Student: The target is a winged helix-turn-helix domain-containing protein from Bacteroidales: MDKEQIGELAGIIWRTLNEKGKLSFEALLHETMLDSESVSTAIGWLAREDKIRFDEQNGITAFYVYHERYY

The starting antibody Fv, numbered sequentially along each chain, is: VH: EVQLVESGGGLVQPGGSLRLSCAASEFTLSIFPMSWVRQAPGKGLEWVSVINNNGNTNYADSVKGRFTISRDNSKNTLYLQMNSLRAEDTGVYYCARANRILGFYWGQGTLVTVSS VL: DIQMTQSPSSLSASVGDRVTITCQASQDISSYLNWYQQKPGKAPKLLIFDASKLQTGVPSRFSASGSGTDFTFTISSLQPEDIATYYCHQLDEAPYTFGQGTRLEIK

Modelled complex:
């Protein structure tokens, strides 16, 4: 898996979270029809770019898109 | 721009075989689920097959045992091998990148005609 | 297999009319339903995904709603370029079935 592929996956995961809101890892697998390696890699990429945040409740991690608000 | 281009359609006799190709550009085909959908002349859309990025496949009952979906990652190309063709297999065949939420992204289609 | 029943099969309306097309699934498909527009000789074009969300670049006169088994697609003010056949498509489980289509014409 190379850098271009990771970017393609990150785009799909970001759009999915942007449309559905907060989703767990398992929900992302279901919603995108992607495998575990692809979702994990995309999450790592998005986290590094500060495009998503993590939320953890009862031992379950979920992800969501964060936008800095100005107005 | 993401593009999917189907080819390999044509005229074939009943009982014959044909292999369709779908070349992907601007994305890596093997990391996404890919699907075939067909449309008989003047009729509605019919889903045919899917291959998931892990290689697992599923088929419509109407084509099971006769059609095989596959891909060649080195050529970034999806295939549909169609054997034991019947007149009712006549139609335009589309390939698509599949996503449960974001929907199908379609190619332009290739025509298959099964006729004596 | 999930059956998708689309109504009506054909529809004739005037420019400016509100057009409504419905789709009913034989079992609960959550929000895993898309709406496509297909013009003669062309590939289907995605209009609505996830039951109600408008695809980028699609005019705002198109909208949709529903979840579970009952889904509705609406054109708020019909335009001449909207002449097409419209399909609903479920992505809940394979085989990923389509409605039979609704052919839309201008009076």

Tutor: All structures and binding effects here are computed, and none has been tested by experiment.

Student: The first trial is VH P33L+R100S. Both original residues rest against target M33, and the arginine also lies along target H30 and E31, hydrogen bonding to the H30 backbone. Where does this variant land relative to the start?

Tutor: Far below it in predicted binding. No reliable bound arrangement emerges, so there are no new contacts to interpret, and the two mutations' effects can't be separated.

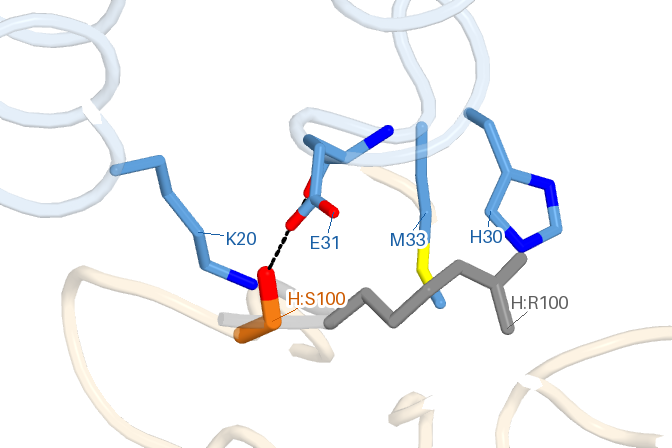
VH R100S, with the old side chain gray, the new one orange, and target K20, H30, E31 and M33 blue. In every panel, a dashed line is a polar contact in that particular model; the text goes by what most predictions agree on, which may be fewer bonds.

Student: VH T28 touches target Q5 and hydrogen bonds to E8 through both backbone and side chain, while VH N53 sits against target D35. Does VH T28L+N53D damage binding?

Tutor: It does; predicted binding suffers. Leucine still touches Q5 but loses the bonds to E8. Aspartate bonds to the D35 backbone, yet brings two negative charges together. Either the lost bonds or the repulsion could be responsible.

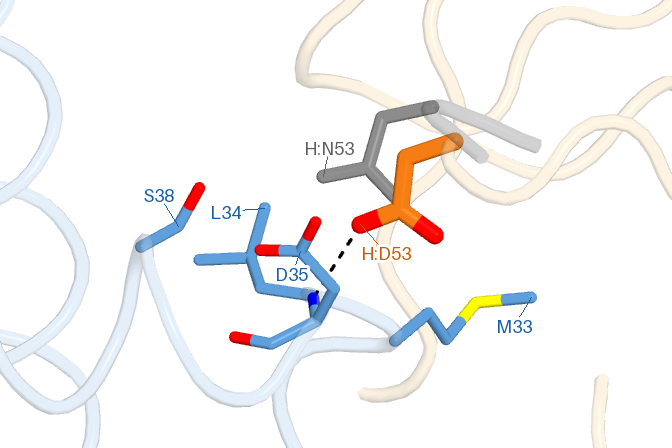
VH N53D beside target M33, L34, D35 and S38.

Student: In CDR-H1, VH I31 contacts target Q5 and L9, and VH F32 contacts target E8 and I12. Is VH I31Y+F32V a gain, a loss or neutral?

Tutor: A large predicted loss, with no dependable placement on the target. Enlarging one side chain while shrinking its neighbour may spoil the fit against this helix, though neither mutation is isolated.

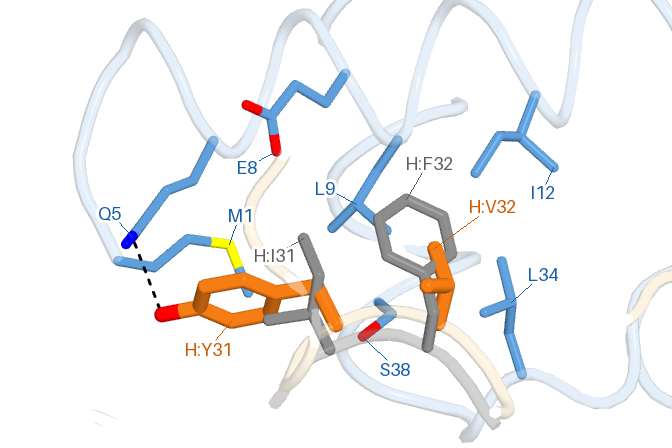
VH I31Y+F32V with target residues including Q5, E8, L9 and I12.

Student: VH R100L alone replaces the CDR-H3 arginine that meets target H30, E31 and M33. Where does it land against the best design so far?

Tutor: Far below, by prediction, and the complex is poorly defined. Leucine offers hydrophobic surface, but its side chain cannot donate a hydrogen bond to the H30 backbone, which may be part of the cost.

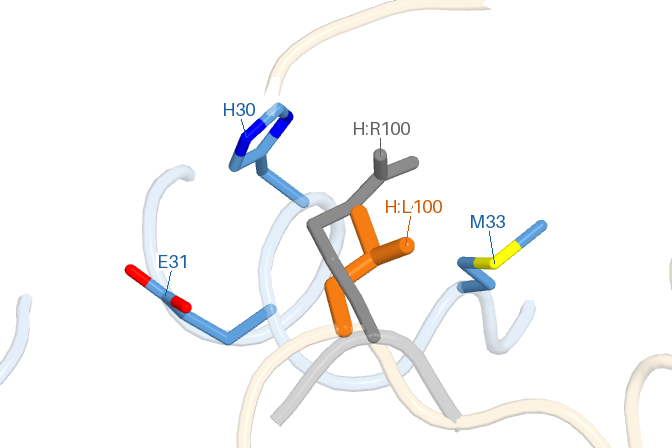
VH R100L near target H30, E31 and M33.

Student: VH E26 only grazes target E8, while VL D50 forms a salt bridge with target K20. Does VH E26Q + VL D50A hurt binding?

Tutor: Yes, modelled binding weakens. Neither new residue keeps a consistent contact with the target. Losing the salt bridge is the likelier cause, but the mutations come together.

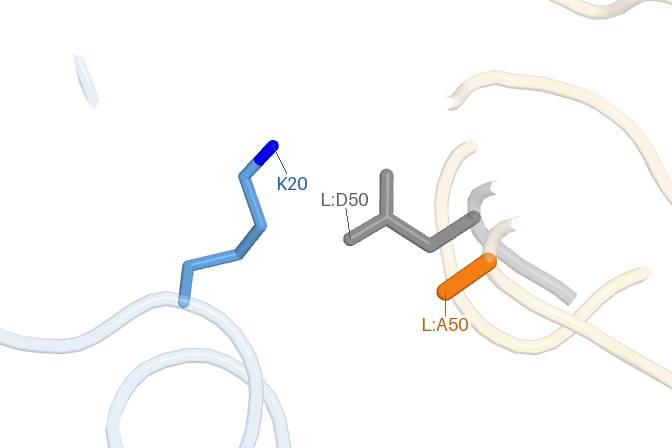
VL D50A with target K20.

Student: VH N99 lightly brushes target I12, E31, T32 and M33. How would you label VH N99D: gain, loss or neutral?

Tutor: A predicted loss. Aspartate gains a salt bridge to target R15, and VL K53 gains one to target E19, while VH F32 leaves target E8. These contacts don't readily explain the decline. One possibility is that a charge is costly to shield from water here.

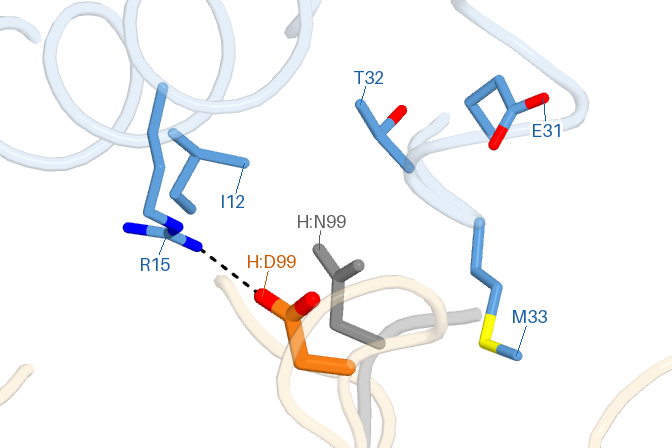
VH N99D among target I12, R15, E31, T32 and M33.

Student: VH F32D replaces the ring lying against target E8 and I12. How does it compare with the best design so far?

Tutor: It is predicted to fall below it. Aspartate hardly reaches I12, and VH R100 loses its packing against target H30 and E31. A short, negative side chain probably suits neither the hydrophobic I12 nor the acidic E8.

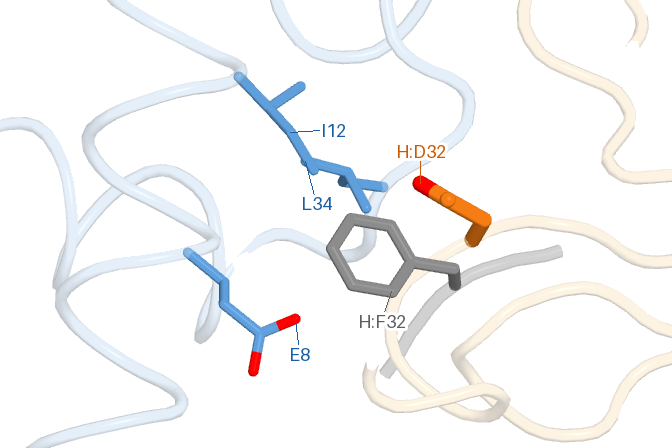
VH F32D beside target E8, I12 and L34.

Student: VH R100T puts a small polar residue where arginine spans target H30, E31 and M33. Is binding damaged?

Tutor: Badly, in the prediction, which finds no trustworthy docking arrangement. Threonine can donate a hydrogen bond, but probably lacks the reach to replace arginine's.

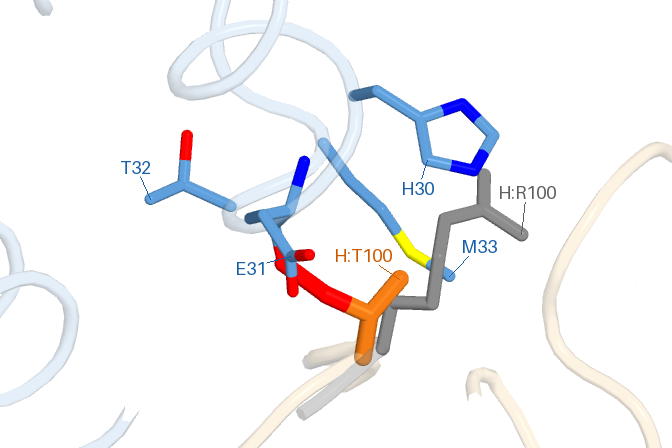
VH R100T with target H30, E31, T32 and M33.

Student: VH R100Y offers those same target residues a larger side chain. Gain, loss or neutral?

Tutor: A large computed loss, leaving the binding geometry unresolved. Tyrosine has length and a hydroxyl, but its rigid, neutral ring seems a poor substitute for a flexible, positive side chain beside target E31.

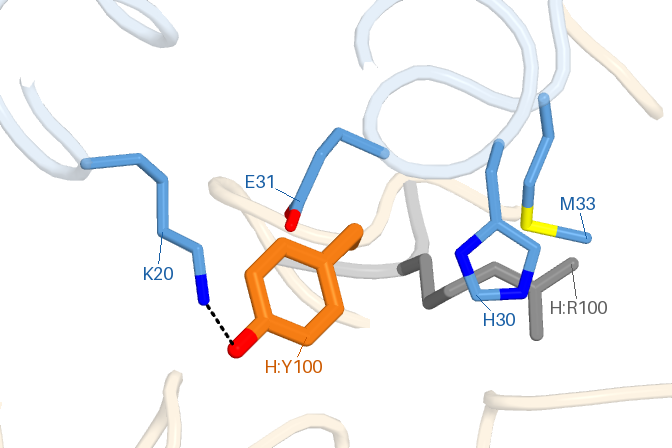
VH R100Y near target K20, H30, E31 and M33.

Student: VH F27I+R100F changes a residue that skims target E8, along with the arginine bonded to target H30. Where does that land?

Tutor: Far below the best design so far in predicted binding, with no convincing bound structure. The other arginine replacements suggest that VH R100F could suffice for this, while the effect of VH F27I is unknown.

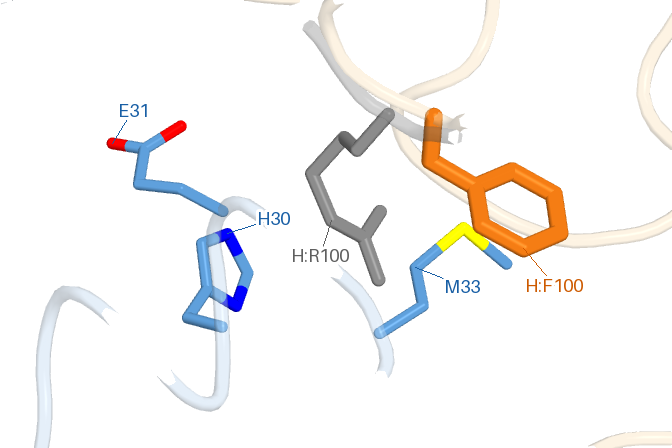
VH R100F laid onto the earlier design's pose, with target H30, E31 and M33.

Student: VH R100N puts an amide in place of the arginine contacting target H30, E31 and M33. Does binding suffer?

Tutor: It is expected to suffer severely, and the binder's position becomes uncertain. Asparagine is short and uncharged, so hydrogen bonding ability alone appears insufficient.

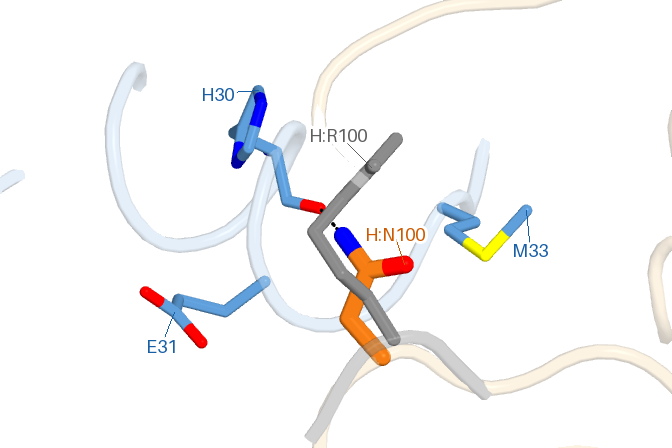
VH R100N beside target H30, E31 and M33.

Student: VH F27Y adds a hydroxyl to the ring that skims target E8. Is that a gain, a loss or neutral?

Tutor: Neutral, as modelled. Tyrosine makes no lasting target contact, which fits a peripheral position. A backbone hydrogen bond appears between VH I101 and target E31 without evident benefit. The starting design remains the best so far.

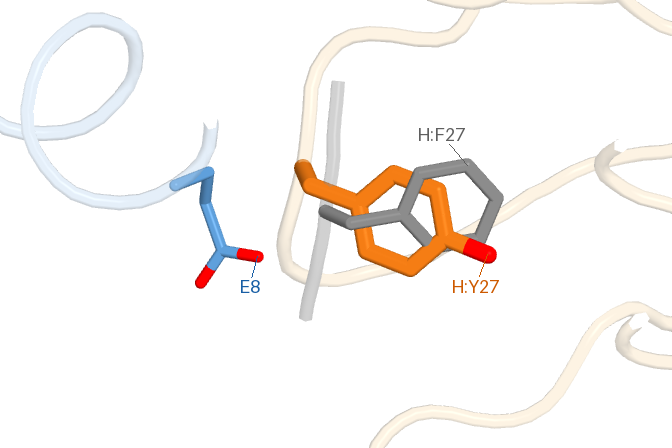
VH F27Y with target E8.

Student: VH F32Y adds a hydroxyl to the ring against target E8 and I12. Where does it stand?

Tutor: Above the start in predicted binding, so it becomes the best design so far. Tyrosine stays against I12 but no longer against E8. Elsewhere, VH N54 meets target D35, and VL K53 trades packing for a salt bridge with target E19. Both new contacts also appear with VH F32D, so they can't be the whole explanation. The ring probably preserves hydrophobic contact while the hydroxyl suits the polar surroundings.

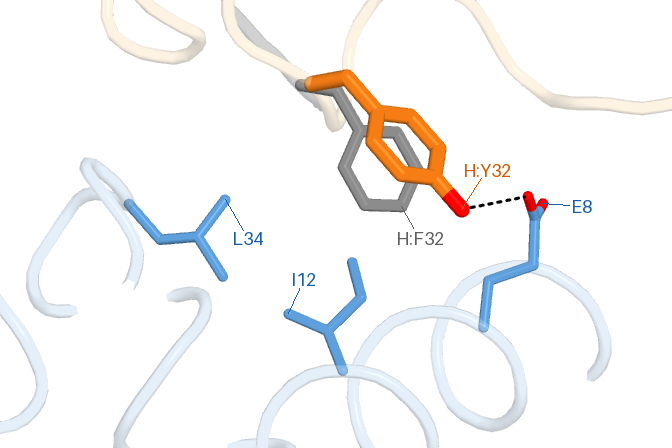
VH F32Y beside target E8, I12 and L34.

Student: With VH F32Y carried forward, VH N99T changes the asparagine that brushes target I12, E31, T32 and M33. Does it harm binding?

Tutor: It doesn't; predicted binding is about the same, and the mutation isn't kept. Threonine only grazes M33, and VL S31 loses its hydrogen bond to target K20. The asparagine's faint contacts seem dispensable.

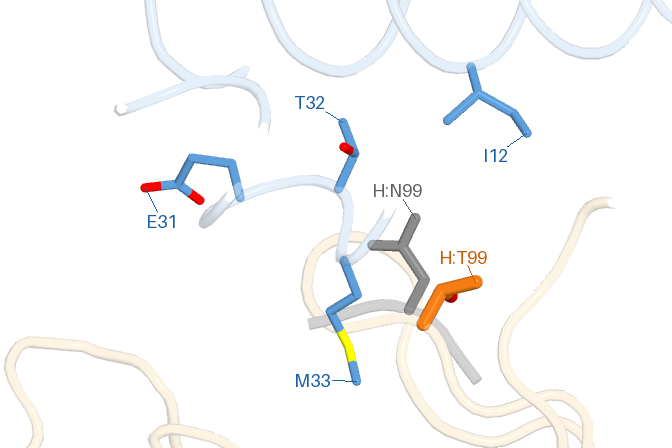
VH N99T among target I12, E31, T32 and M33.

Student: VL K53 now holds target E19 by a salt bridge and a hydrogen bond to its backbone. Is VL K53H a gain, a loss or neutral?

Tutor: A predicted loss. Histidine gives up both interactions and makes only glancing contact with E19, probably because it is shorter than lysine and mostly uncharged at neutral pH.

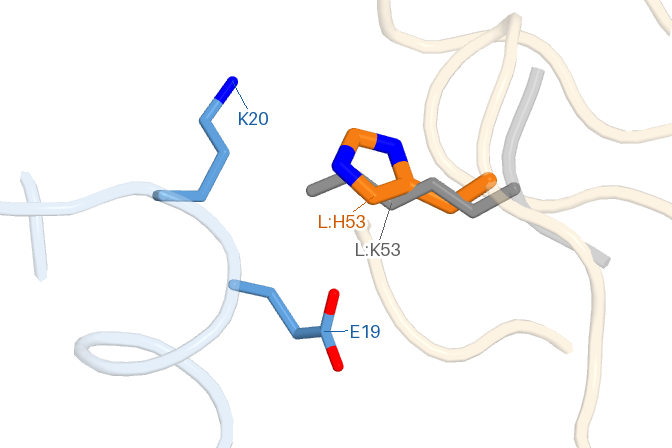
VL K53H near target E19 and K20.

Student: VH N99S shrinks the residue lying loosely by target I12, E31, T32 and M33. Where does it land relative to the best design so far?

Tutor: Above it, by prediction, so it is kept alongside VH F32Y. Serine just brushes M33, as threonine does, so contacts don't explain the gain. With aspartate worse and threonine level, this spot may prefer a very small, neutral side chain.

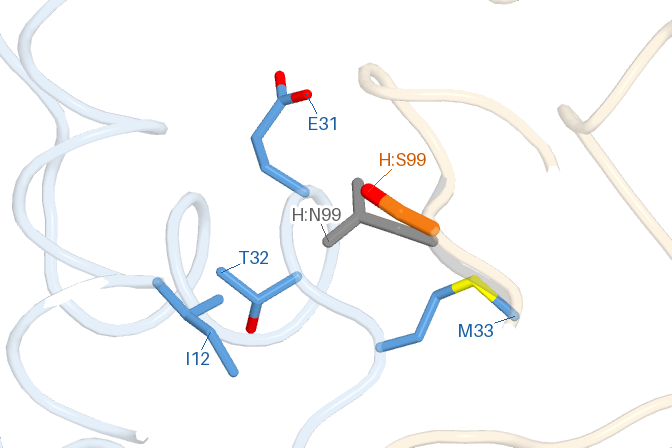
VH N99S with target I12, E31, T32 and M33.

Student: In that design, VH R100 still bonds to the target H30 backbone and lies against H30, E31 and M33. Does VH R100P damage binding?

Tutor: Yes, computed binding drops sharply. Proline nestles against target E31, T32 and M33, and VL L91 and VL D92 pick up contacts with target M33 and H30, respectively. These apparently cannot make up for arginine's reach, charge and hydrogen bond.

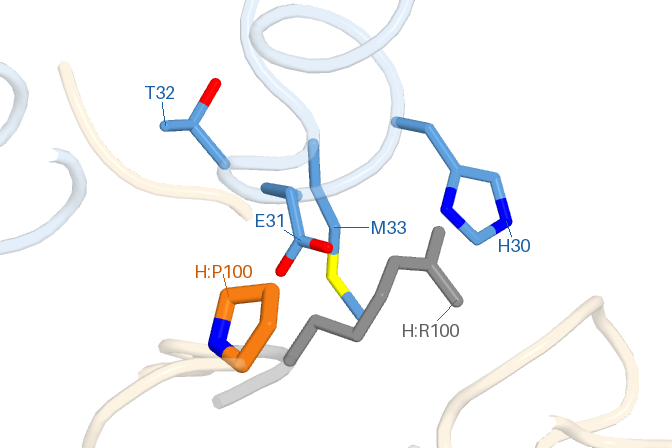
VH R100P beside target H30, E31, T32 and M33.

Student: In the best design so far, VH I31 contacts target Q5, E8 and L9, and VH N52 scarcely reaches target M33. Is VH I31V+N52L a gain, a loss or neutral?

Tutor: A predicted gain, and both mutations are kept. Valine retains Q5 and L9 but not E8, and leucine's contact with M33 remains marginal. A hydrophobic neighbour might suit methionine, but the contacts offer no clear explanation, and neither mutation can be credited alone.

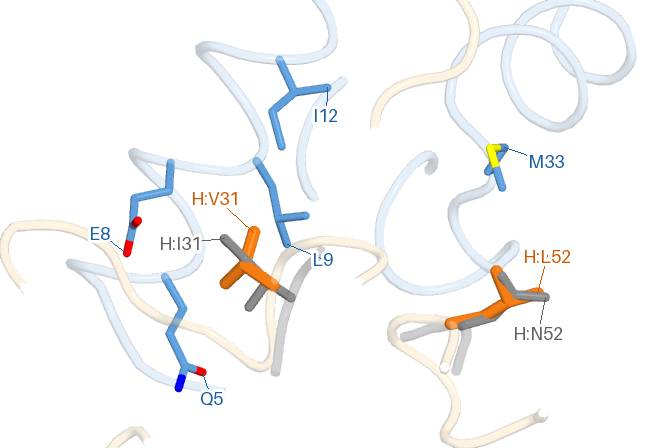
VH I31V+N52L with target Q5, E8, L9, I12 and M33.

Student: Which design is best overall?

Tutor: The one carrying VH I31V+F32Y+N52L+N99S, with VL unchanged. It is predicted to bind far better than the start, with a confidently modelled interface. Its sequence is: VH: EVQLVESGGGLVQPGGSLRLSCAASEFTLSVYPMSWVRQAPGKGLEWVSVILNNGNTNYADSVKGRFTISRDNSKNTLYLQMNSLRAEDTGVYYCARASRILGFYWGQGTLVTVSS VL: DIQMTQSPSSLSASVGDRVTITCQASQDISSYLNWYQQKPGKAPKLLIFDASKLQTGVPSRFSASGSGTDFTFTISSLQPEDIATYYCHQLDEAPYTFGQGTRLEIK

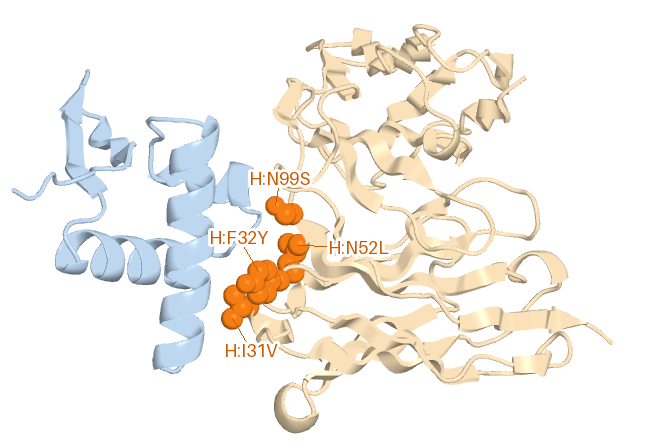
The whole final complex, with the target pale blue, the binder pale orange and the side chains that differ from the start as orange spheres.

Student: What does this target want from a binder?

Tutor: Above all, the predictions favor arginine at VH 100, reaching across target H30, E31 and M33. They also favor an aromatic ring at VH 32 against target I12, preferably tyrosine, and complementary charges: VL K53 for target E19 and probably VL D50 for target K20. Serine is the best residue tried at VH 99, and VH V31 and VH L52 are favored as a pair.

Neutral hydrogen bonding residues appear to suit VH 28, where threonine meets target E8, and VH 53, where asparagine ends up bonded to target D35 and S38. VL Y32 bonds to target H30 and E31, and VH P33 and VL Y96 sit against target M33, though none of these is changed in isolation.

The predictions argue against replacing VH R100, removing the ring at VH 32, breaking the VL salt bridges, or placing aspartate at VH 32, VH 99 and possibly VH 53. An added contact, even a salt bridge, does not by itself mean better predicted binding.